Student: The site on this target features an arginine projecting from a helix, with hydrophobic side chains nearby. The target is the C-type lectin domain of rainbow trout ladderlectin, and the binder is a nanobody, numbered sequentially rather than by an antibody scheme.

Target: GSRCFMFVETARSWPLAERHCVSLGANLASVHSSAEYQFLQEVVASKTGGFSTPWIGGFDAVQDRLWFWSDGSEFDYQNWKKGEPNNSGGREPCIVINWRDEYRWNDINCGNSFPSGVLQ

Starting nanobody: EVQLVESGGGTVQPGGSLRLSCEVSGTGVLITLVGWDRQAPGKQRELVATIDSGGKIDYADSVKGRFAISRDKDKNTVYLEMNNLKPEDTAVYYCDVLFLRLPRRRMELSWGQGTQVTVSS

The predicted pose of the binder on its target:
Amino acid sequence: GSRCFMFVETARSWPLAERHCVSLGANLASVHSSAEYQFLQEVVASKTGGFSTPWIGGFDAVQDRLWFWSDGSEFDYQNWKKGEPNNSGGREPCIVINWRDEYRWNDINCGNSFPSGVLQ
Amino acid sequence: EVQLVESGGGTVQPGGSLRLSCEVSGTGVLITLVGWDRQAPGKQRELVATIDSGGKIDYADSVKGRFAISRDKDKNTVYLEMNNLKPEDTAVYYCDVLFLRLPRRRMELSWGQGTQVTVSS
Repeated sequence: GSRCFMFVETARSWPLAERHCVSLGANLASVHSSAEYQFLQEVVASKTGGFSTPWIGGFDAVQDRLWFWSDGSEFDYQNWKKGEPNNSGGREPCIVINWRDEYRWNDINCGNSFPSGVLQ
Repeated sequence: EVQLVESGGGTVQPGGSLRLSCEVSGTGVLITLVGWDRQAPGKQRELVATIDSGGKIDYADSVKGRFAISRDKDKNTVYLEMNNLKPEDTAVYYCDVLFLRLPRRRMELSWGQGTQVTVSS
């Protein structure tokens, strides 16, 4: 197919994860439909045997709640856990998937270390 | 476009110190991560030190405790202080930047021409 998702087990901060991907000609994953999200979750499950909370390419650039995909594609799909992210900390948050028992998106400080969902 | 100008390289004896500088300039970009890579002859390029937009710093294990990265936001300059230098630190050192290119809204990685560091007795 035209979109190929990969899972990178090595835990990195979001900026370091994206830098790693870009150095290899790739980006952290963008997600544009529920079908794509489900497929990404299946890739993660097949590699980890269960639950993992990898980074994907979503990040909040400078301005509150202006979300971008790092690959430059339109941010046209969302799967946040119940309620909007609270941007009260002043740090630019980044997106992890499979967050807790809802297995949906959560915004988290980009300096934390997680594995990566990569789109090649 | 983003431009990176490295300086401060040179030849020192083992145990010596050097300070590398990188001036970062550009319009239409948001800087996400700035850092230093190095490449020794016959080896792959390796990440040495990074500092992100929030000030979080990361080092390769091989340089922890000896190298220090810092950023002067007023001058858009990134520094790498290298202390207790060893022959294995001999390499070309590259300043690099991960940035969001506007209006395309895509993350890109760019680096400079490099500056040579040689540690020999």

How does the nanobody meet that arginine?

Tutor: All structures and binding effects here are inferred by computation, not observed. The arginine is the target's Arg19. It forms salt bridges with the nanobody's Asp37 and Asp96, while leucines lie against it. The nanobody's CDR3 also reaches the target's Phe59 and Phe68. Each mutation alters the nanobody and is judged against the incumbent, the best design so far.

Student: Should I prioritize Gly54→Asp when choosing which binders to make?

Tutor: There is no particular reason to, as predicted binding is about the same. Neither residue makes a steady target contact from this CDR2 position, so the starting design stays.

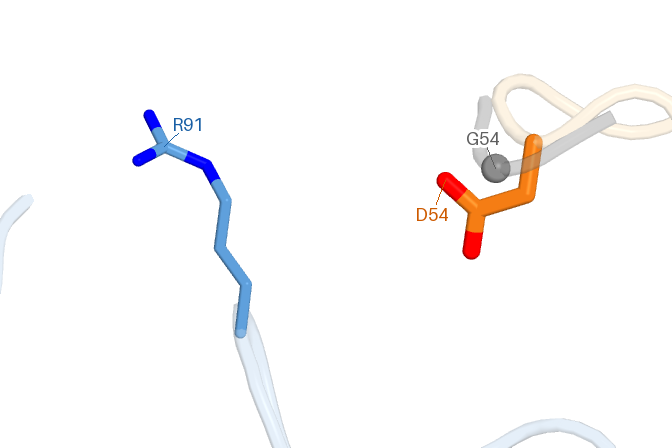
Gly54→Asp with the target's Arg91, showing the old residue in gray, the new in orange and the target in blue. Here and below, any dashes link polar atoms that lie close in one sampled model; the discussion ignores those that don't recur across predictions.

Student: Is Leu100→Phe likely to hurt the interaction?

Tutor: No, it is predicted to help, and this mutant becomes the incumbent. Both side chains reach from CDR3 to the target's Phe59 and Phe68. The partners are unchanged, so the gain probably comes from a broad, flat ring fitting these aromatics better.

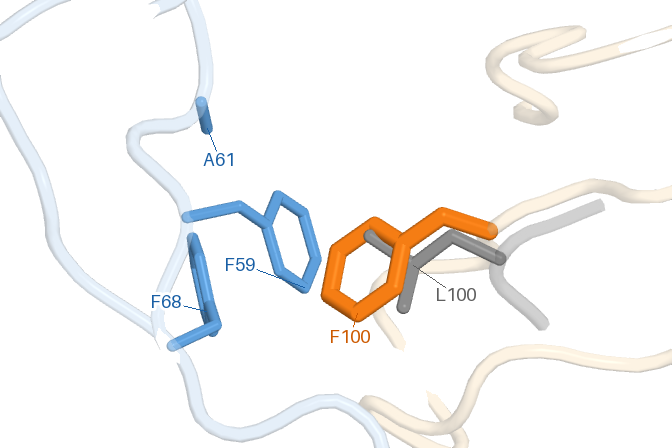
Leu100→Phe with the target's Phe59, Ala61 and Phe68.

Student: Does binding survive Thr50→Val intact?

Tutor: Yes, it is modelled as about the same, and Thr50 stays. Threonine and valine have similar shapes, and both rest against the target's Leu16 from CDR2. Exchanging the hydroxyl for a methyl seems to matter little.

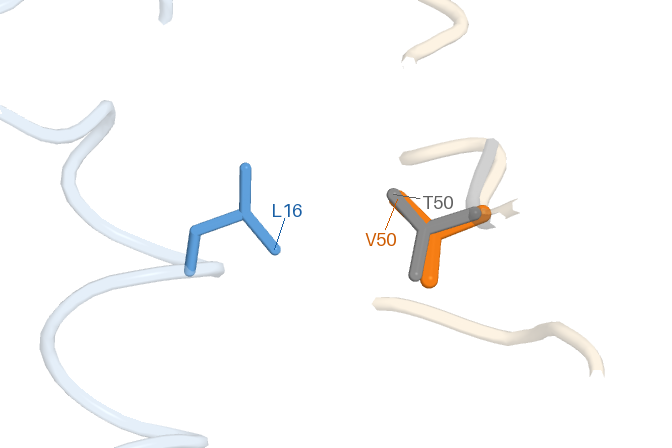
Thr50→Val with the target's Leu16.

Student: Does Leu33→Ile/Phe100→Leu strengthen or weaken the complex?

Tutor: It weakens the predicted complex greatly and is set aside. Leu33, in CDR1, touches the target's Pro15, Leu16 and Arg19, whereas isoleucine keeps only Leu16. Leu100 keeps the target's Phe59 but loses Phe68, and other contacts with Pro15 and Arg19 disappear. Undoing the earlier gain probably costs something, and isoleucine's branch near the backbone may fit poorly, but their shares are unclear.

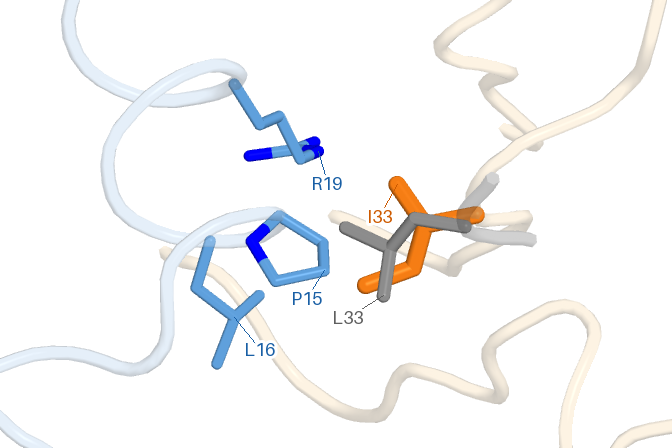
Leu33→Ile with the target's Pro15, Leu16 and Arg19.

Student: With Phe100 in place, does Gly54→Asp deserve priority?

Tutor: Not particularly: computed binding is again about level, so Gly54 stays. Glycine has no steady contact, while aspartate now forms a salt bridge with the target's Arg91. An exposed ion pair may barely repay the cost of shedding water.

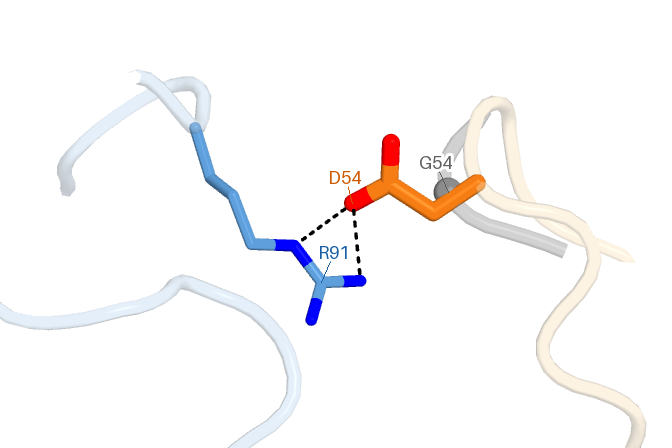
Gly54→Asp with the target's Arg91, on the design carrying Phe100.

Student: Would Leu33→Glu/Lys56→Arg hurt the interaction?

Tutor: Yes, it is expected to, and neither mutation is kept. Glu33 retains the target's Pro15 and bridges to Arg19, but loses Leu16, and the nanobody's Asp37 loses its own bridge to Arg19. In CDR2, Arg56 adds the target's Cys110 to the Gly111 contact that lysine makes. The new acid may merely displace an existing partner while giving up hydrophobic packing, though either mutation could be responsible.

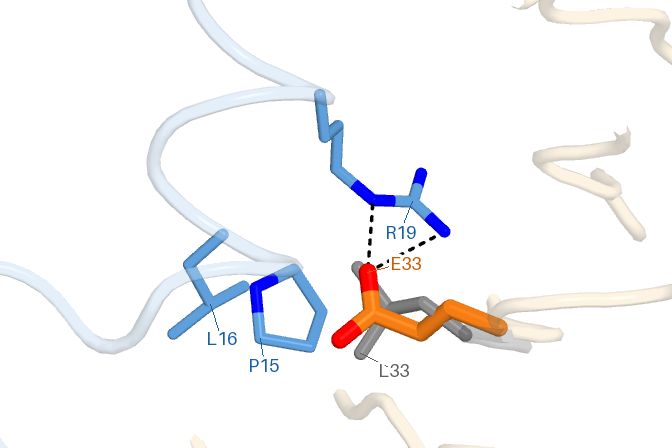
Leu33→Glu with the target's Pro15, Leu16 and Arg19.

Student: Does binding come through Leu33→Trp intact?

Tutor: No, the prediction is far worse, and Leu33 stays. Leucine nestles against the target's Pro15, Leu16 and Arg19, but the tryptophan mutant cannot be placed reliably on the target. The ring is plausibly too large, although there are no contacts to confirm that.

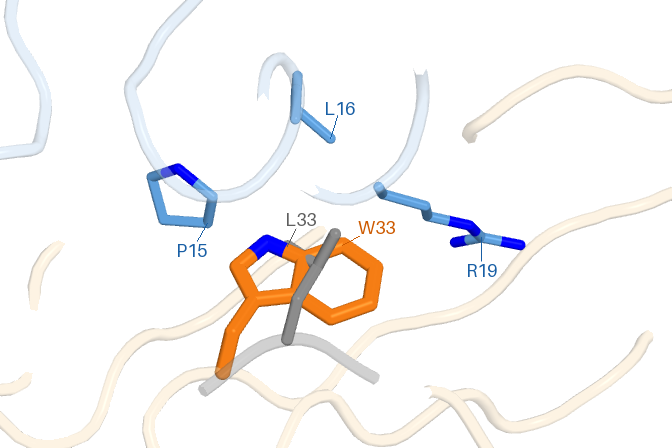
Leu33→Trp with the target's Pro15, Leu16 and Arg19.

Student: Does Arg104→Thr/Arg105→Pro make the complex stronger or weaker?

Tutor: Stronger in the model, making this the incumbent. In CDR3, Arg104 only grazes the target's Gly72, and threonine has no steady contact. Pro105 keeps arginine's contact with the target's Phe68 but loses its backbone hydrogen bond to Gly72. The nanobody's Leu30 and Phe100 gain the target's Val62, and Leu98 trades Pro15 for Val22. Proline may stiffen the loop in a useful shape, but neither mutation can be credited alone.

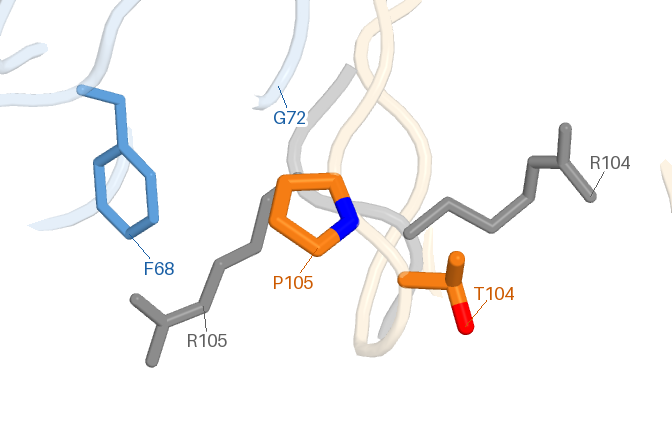
Arg104→Thr/Arg105→Pro with the target's Phe68 and Gly72.

Student: Should Leu98→Trp be a priority?

Tutor: No, pass it over, because predicted binding falls sharply. Leu98 in CDR3 lies along the target's helix at Glu18, Arg19 and Val22. With tryptophan, no dependable binding arrangement emerges, perhaps because the gap has no room for it.

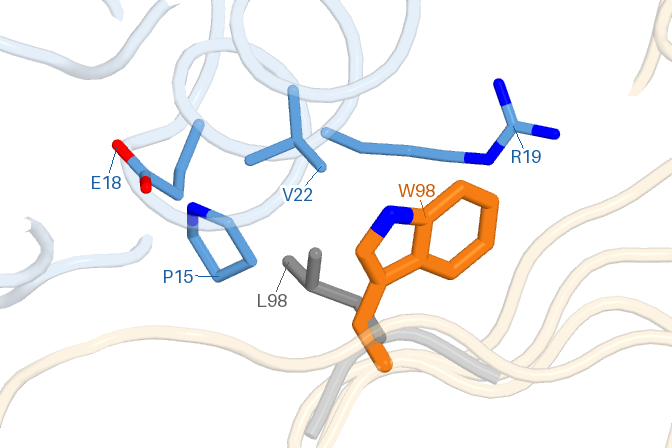
Leu98→Trp laid onto the earlier design's pose, with the target's Pro15, Glu18, Arg19 and Val22.

Student: Is Met107→Val likely to harm the interaction?

Tutor: Yes, it is predicted to, so Met107 stays. This CDR3 methionine reaches the target's Trp14, Glu18, Val22, Phe59 and Ser70. Valine keeps Glu18 and Ser70, including the backbone hydrogen bond to Ser70, but loses the hydrophobic partners. It seems too short to fill that space.

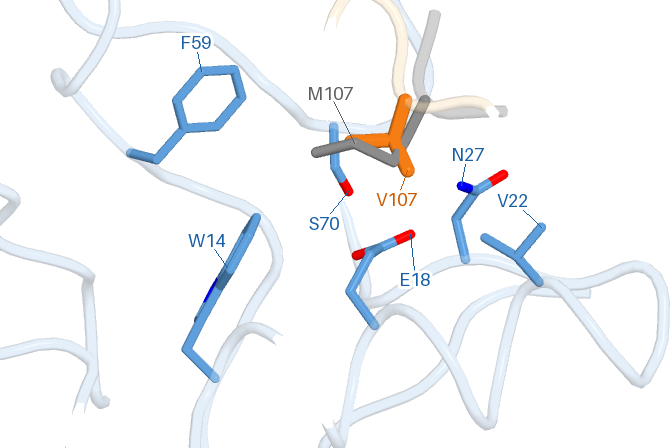
Met107→Val with the target's Trp14, Glu18, Val22, Asn27, Phe59 and Ser70.

Student: Does binding survive Thr32→Trp?

Tutor: Yes, and it is predicted to improve, so this mutant takes over as incumbent. Thr32 in CDR1 touches only the target's Pro15. Tryptophan keeps that and extends to Trp14, Phe59, Ala61, Cys94 and Cys110, while the nanobody's Val29 gains the target's Val62. The ring apparently fills a hydrophobic hollow that threonine leaves open, outweighing some contacts lost elsewhere.

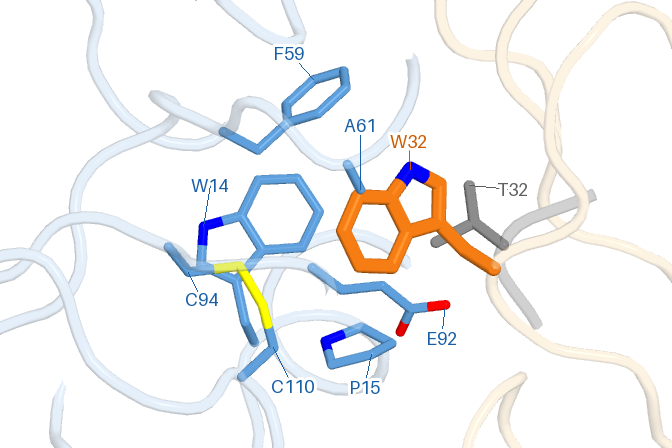
Thr32→Trp with the target's Trp14, Pro15, Phe59, Ala61, Glu92, Cys94 and Cys110.

Student: Does Leu33→Tyr strengthen or weaken the complex?

Tutor: It weakens the modelled complex and is dropped. Tyrosine still lies against the target's Arg19 and adds a hydrogen bond to it, but gives up leucine's contacts with Pro15 and Leu16. The nanobody's Thr50 and Asp58 also lose Leu16. Taken with the other replacements here, this suggests that leucine's shape matters more than an extra polar bond.

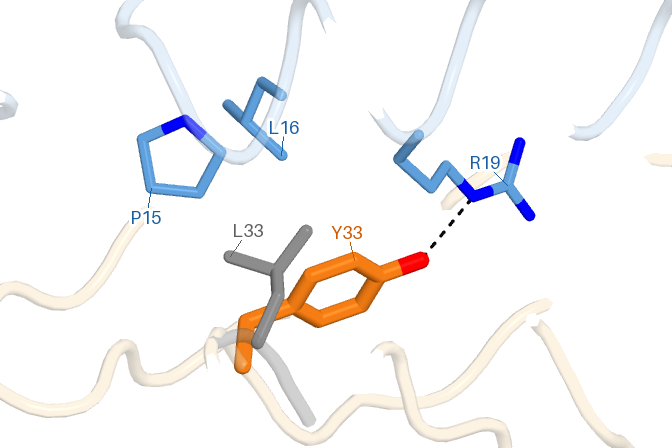
Leu33→Tyr with the target's Pro15, Leu16 and Arg19.

Student: Should I put Trp32→Thr/Pro105→Arg near the front of the queue?

Tutor: No, expected binding falls, and the incumbent stands. Thr32 retreats from the hollow to touch only the target's Pro15. Arg105 keeps the target's Phe68 and regains the backbone hydrogen bond to Gly72, which proline only rests against. Since tryptophan helps on its own, its removal probably contributes, while the effect of Arg105 remains unresolved.

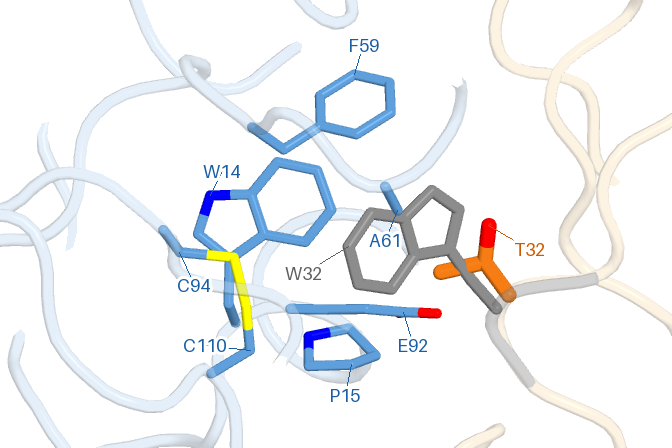
Trp32→Thr with the target's Trp14, Pro15, Phe59, Ala61, Glu92, Cys94 and Cys110.

Student: Would Ser53→Leu damage the interaction?

Tutor: No, the predicted interaction stays about the same, and Ser53 is retained. Serine has no steady contact from this CDR2 position, and leucine only brushes the target's Ala61 and Glu92. It probably buries too little surface to matter.

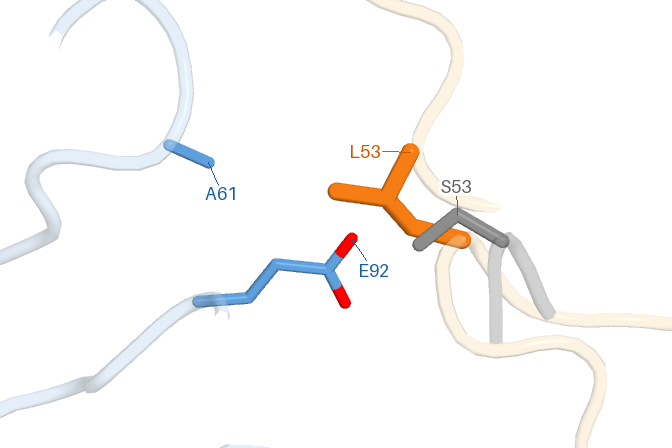
Ser53→Leu with the target's Ala61 and Glu92.

Student: Is binding intact after Phe100→Ser?

Tutor: No, computed binding is far weaker, so Phe100 stays. The ring lies against the target's Phe59 and Phe68, whereas serine holds no steady contact. CDR1 also loses its hold on the target's Ala61, Val62 and Cys94. With phenylalanine ahead of both leucine and serine, this patch appears to want a large hydrophobic ring.

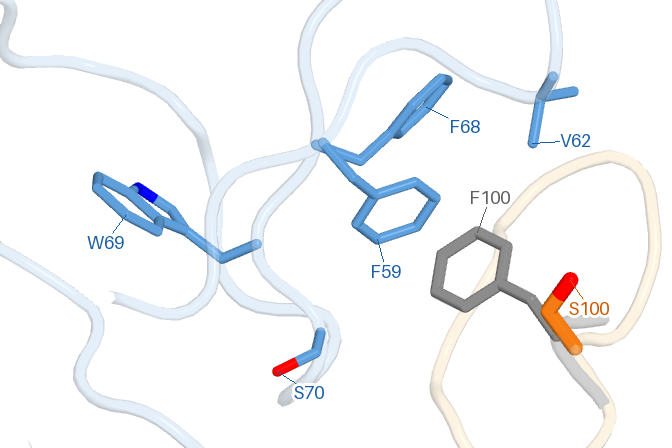
Phe100→Ser with the target's Phe59, Val62, Phe68, Trp69 and Ser70.

Student: Which design comes out best overall?

Tutor: The one carrying Thr32→Trp/Leu100→Phe/Arg104→Thr/Arg105→Pro. It is predicted to bind far better than the start, with a confidently modelled interface.

Final nanobody: EVQLVESGGGTVQPGGSLRLSCEVSGTGVLIWLVGWDRQAPGKQRELVATIDSGGKIDYADSVKGRFAISRDKDKNTVYLEMNNLKPEDTAVYYCDVLFFRLPTPRMELSWGQGTQVTVSS

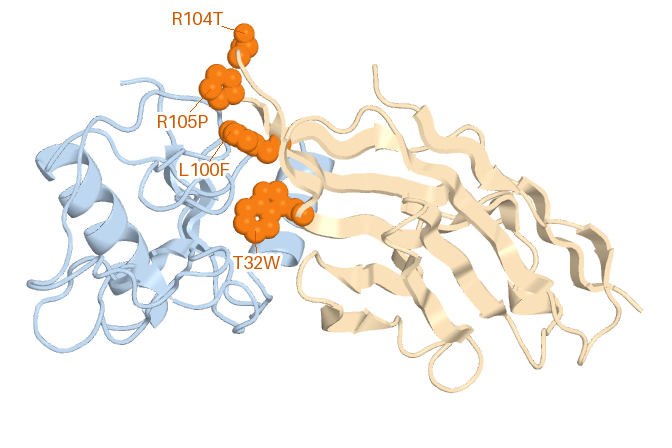
The whole final complex, with the target in pale blue, the nanobody in pale orange and side chains differing from the start as orange spheres.

Student: What does this target want from a binder?

Tutor: The predictions favor hydrophobic side chains sized to each space. On the nanobody, that means tryptophan at 32 for the hollow around the target's Trp14 and Phe59, phenylalanine at 100 against Phe59 and Phe68, and a long methionine at 107. Thr104 and Pro105 are favored as a pair.

Along the target's helix, they favor leucines at nanobody positions 33 and 98. Asp37 and Asp96 pair with the target's Arg19 in the final model, though neither is varied.

They argue against bulky rings at 33 and 98, against shrinking 32, 100 or 107, and, less certainly, against isoleucine or glutamate at 33. The changes tried at 50, 53 and 54 make little predicted difference, even when they add a salt bridge.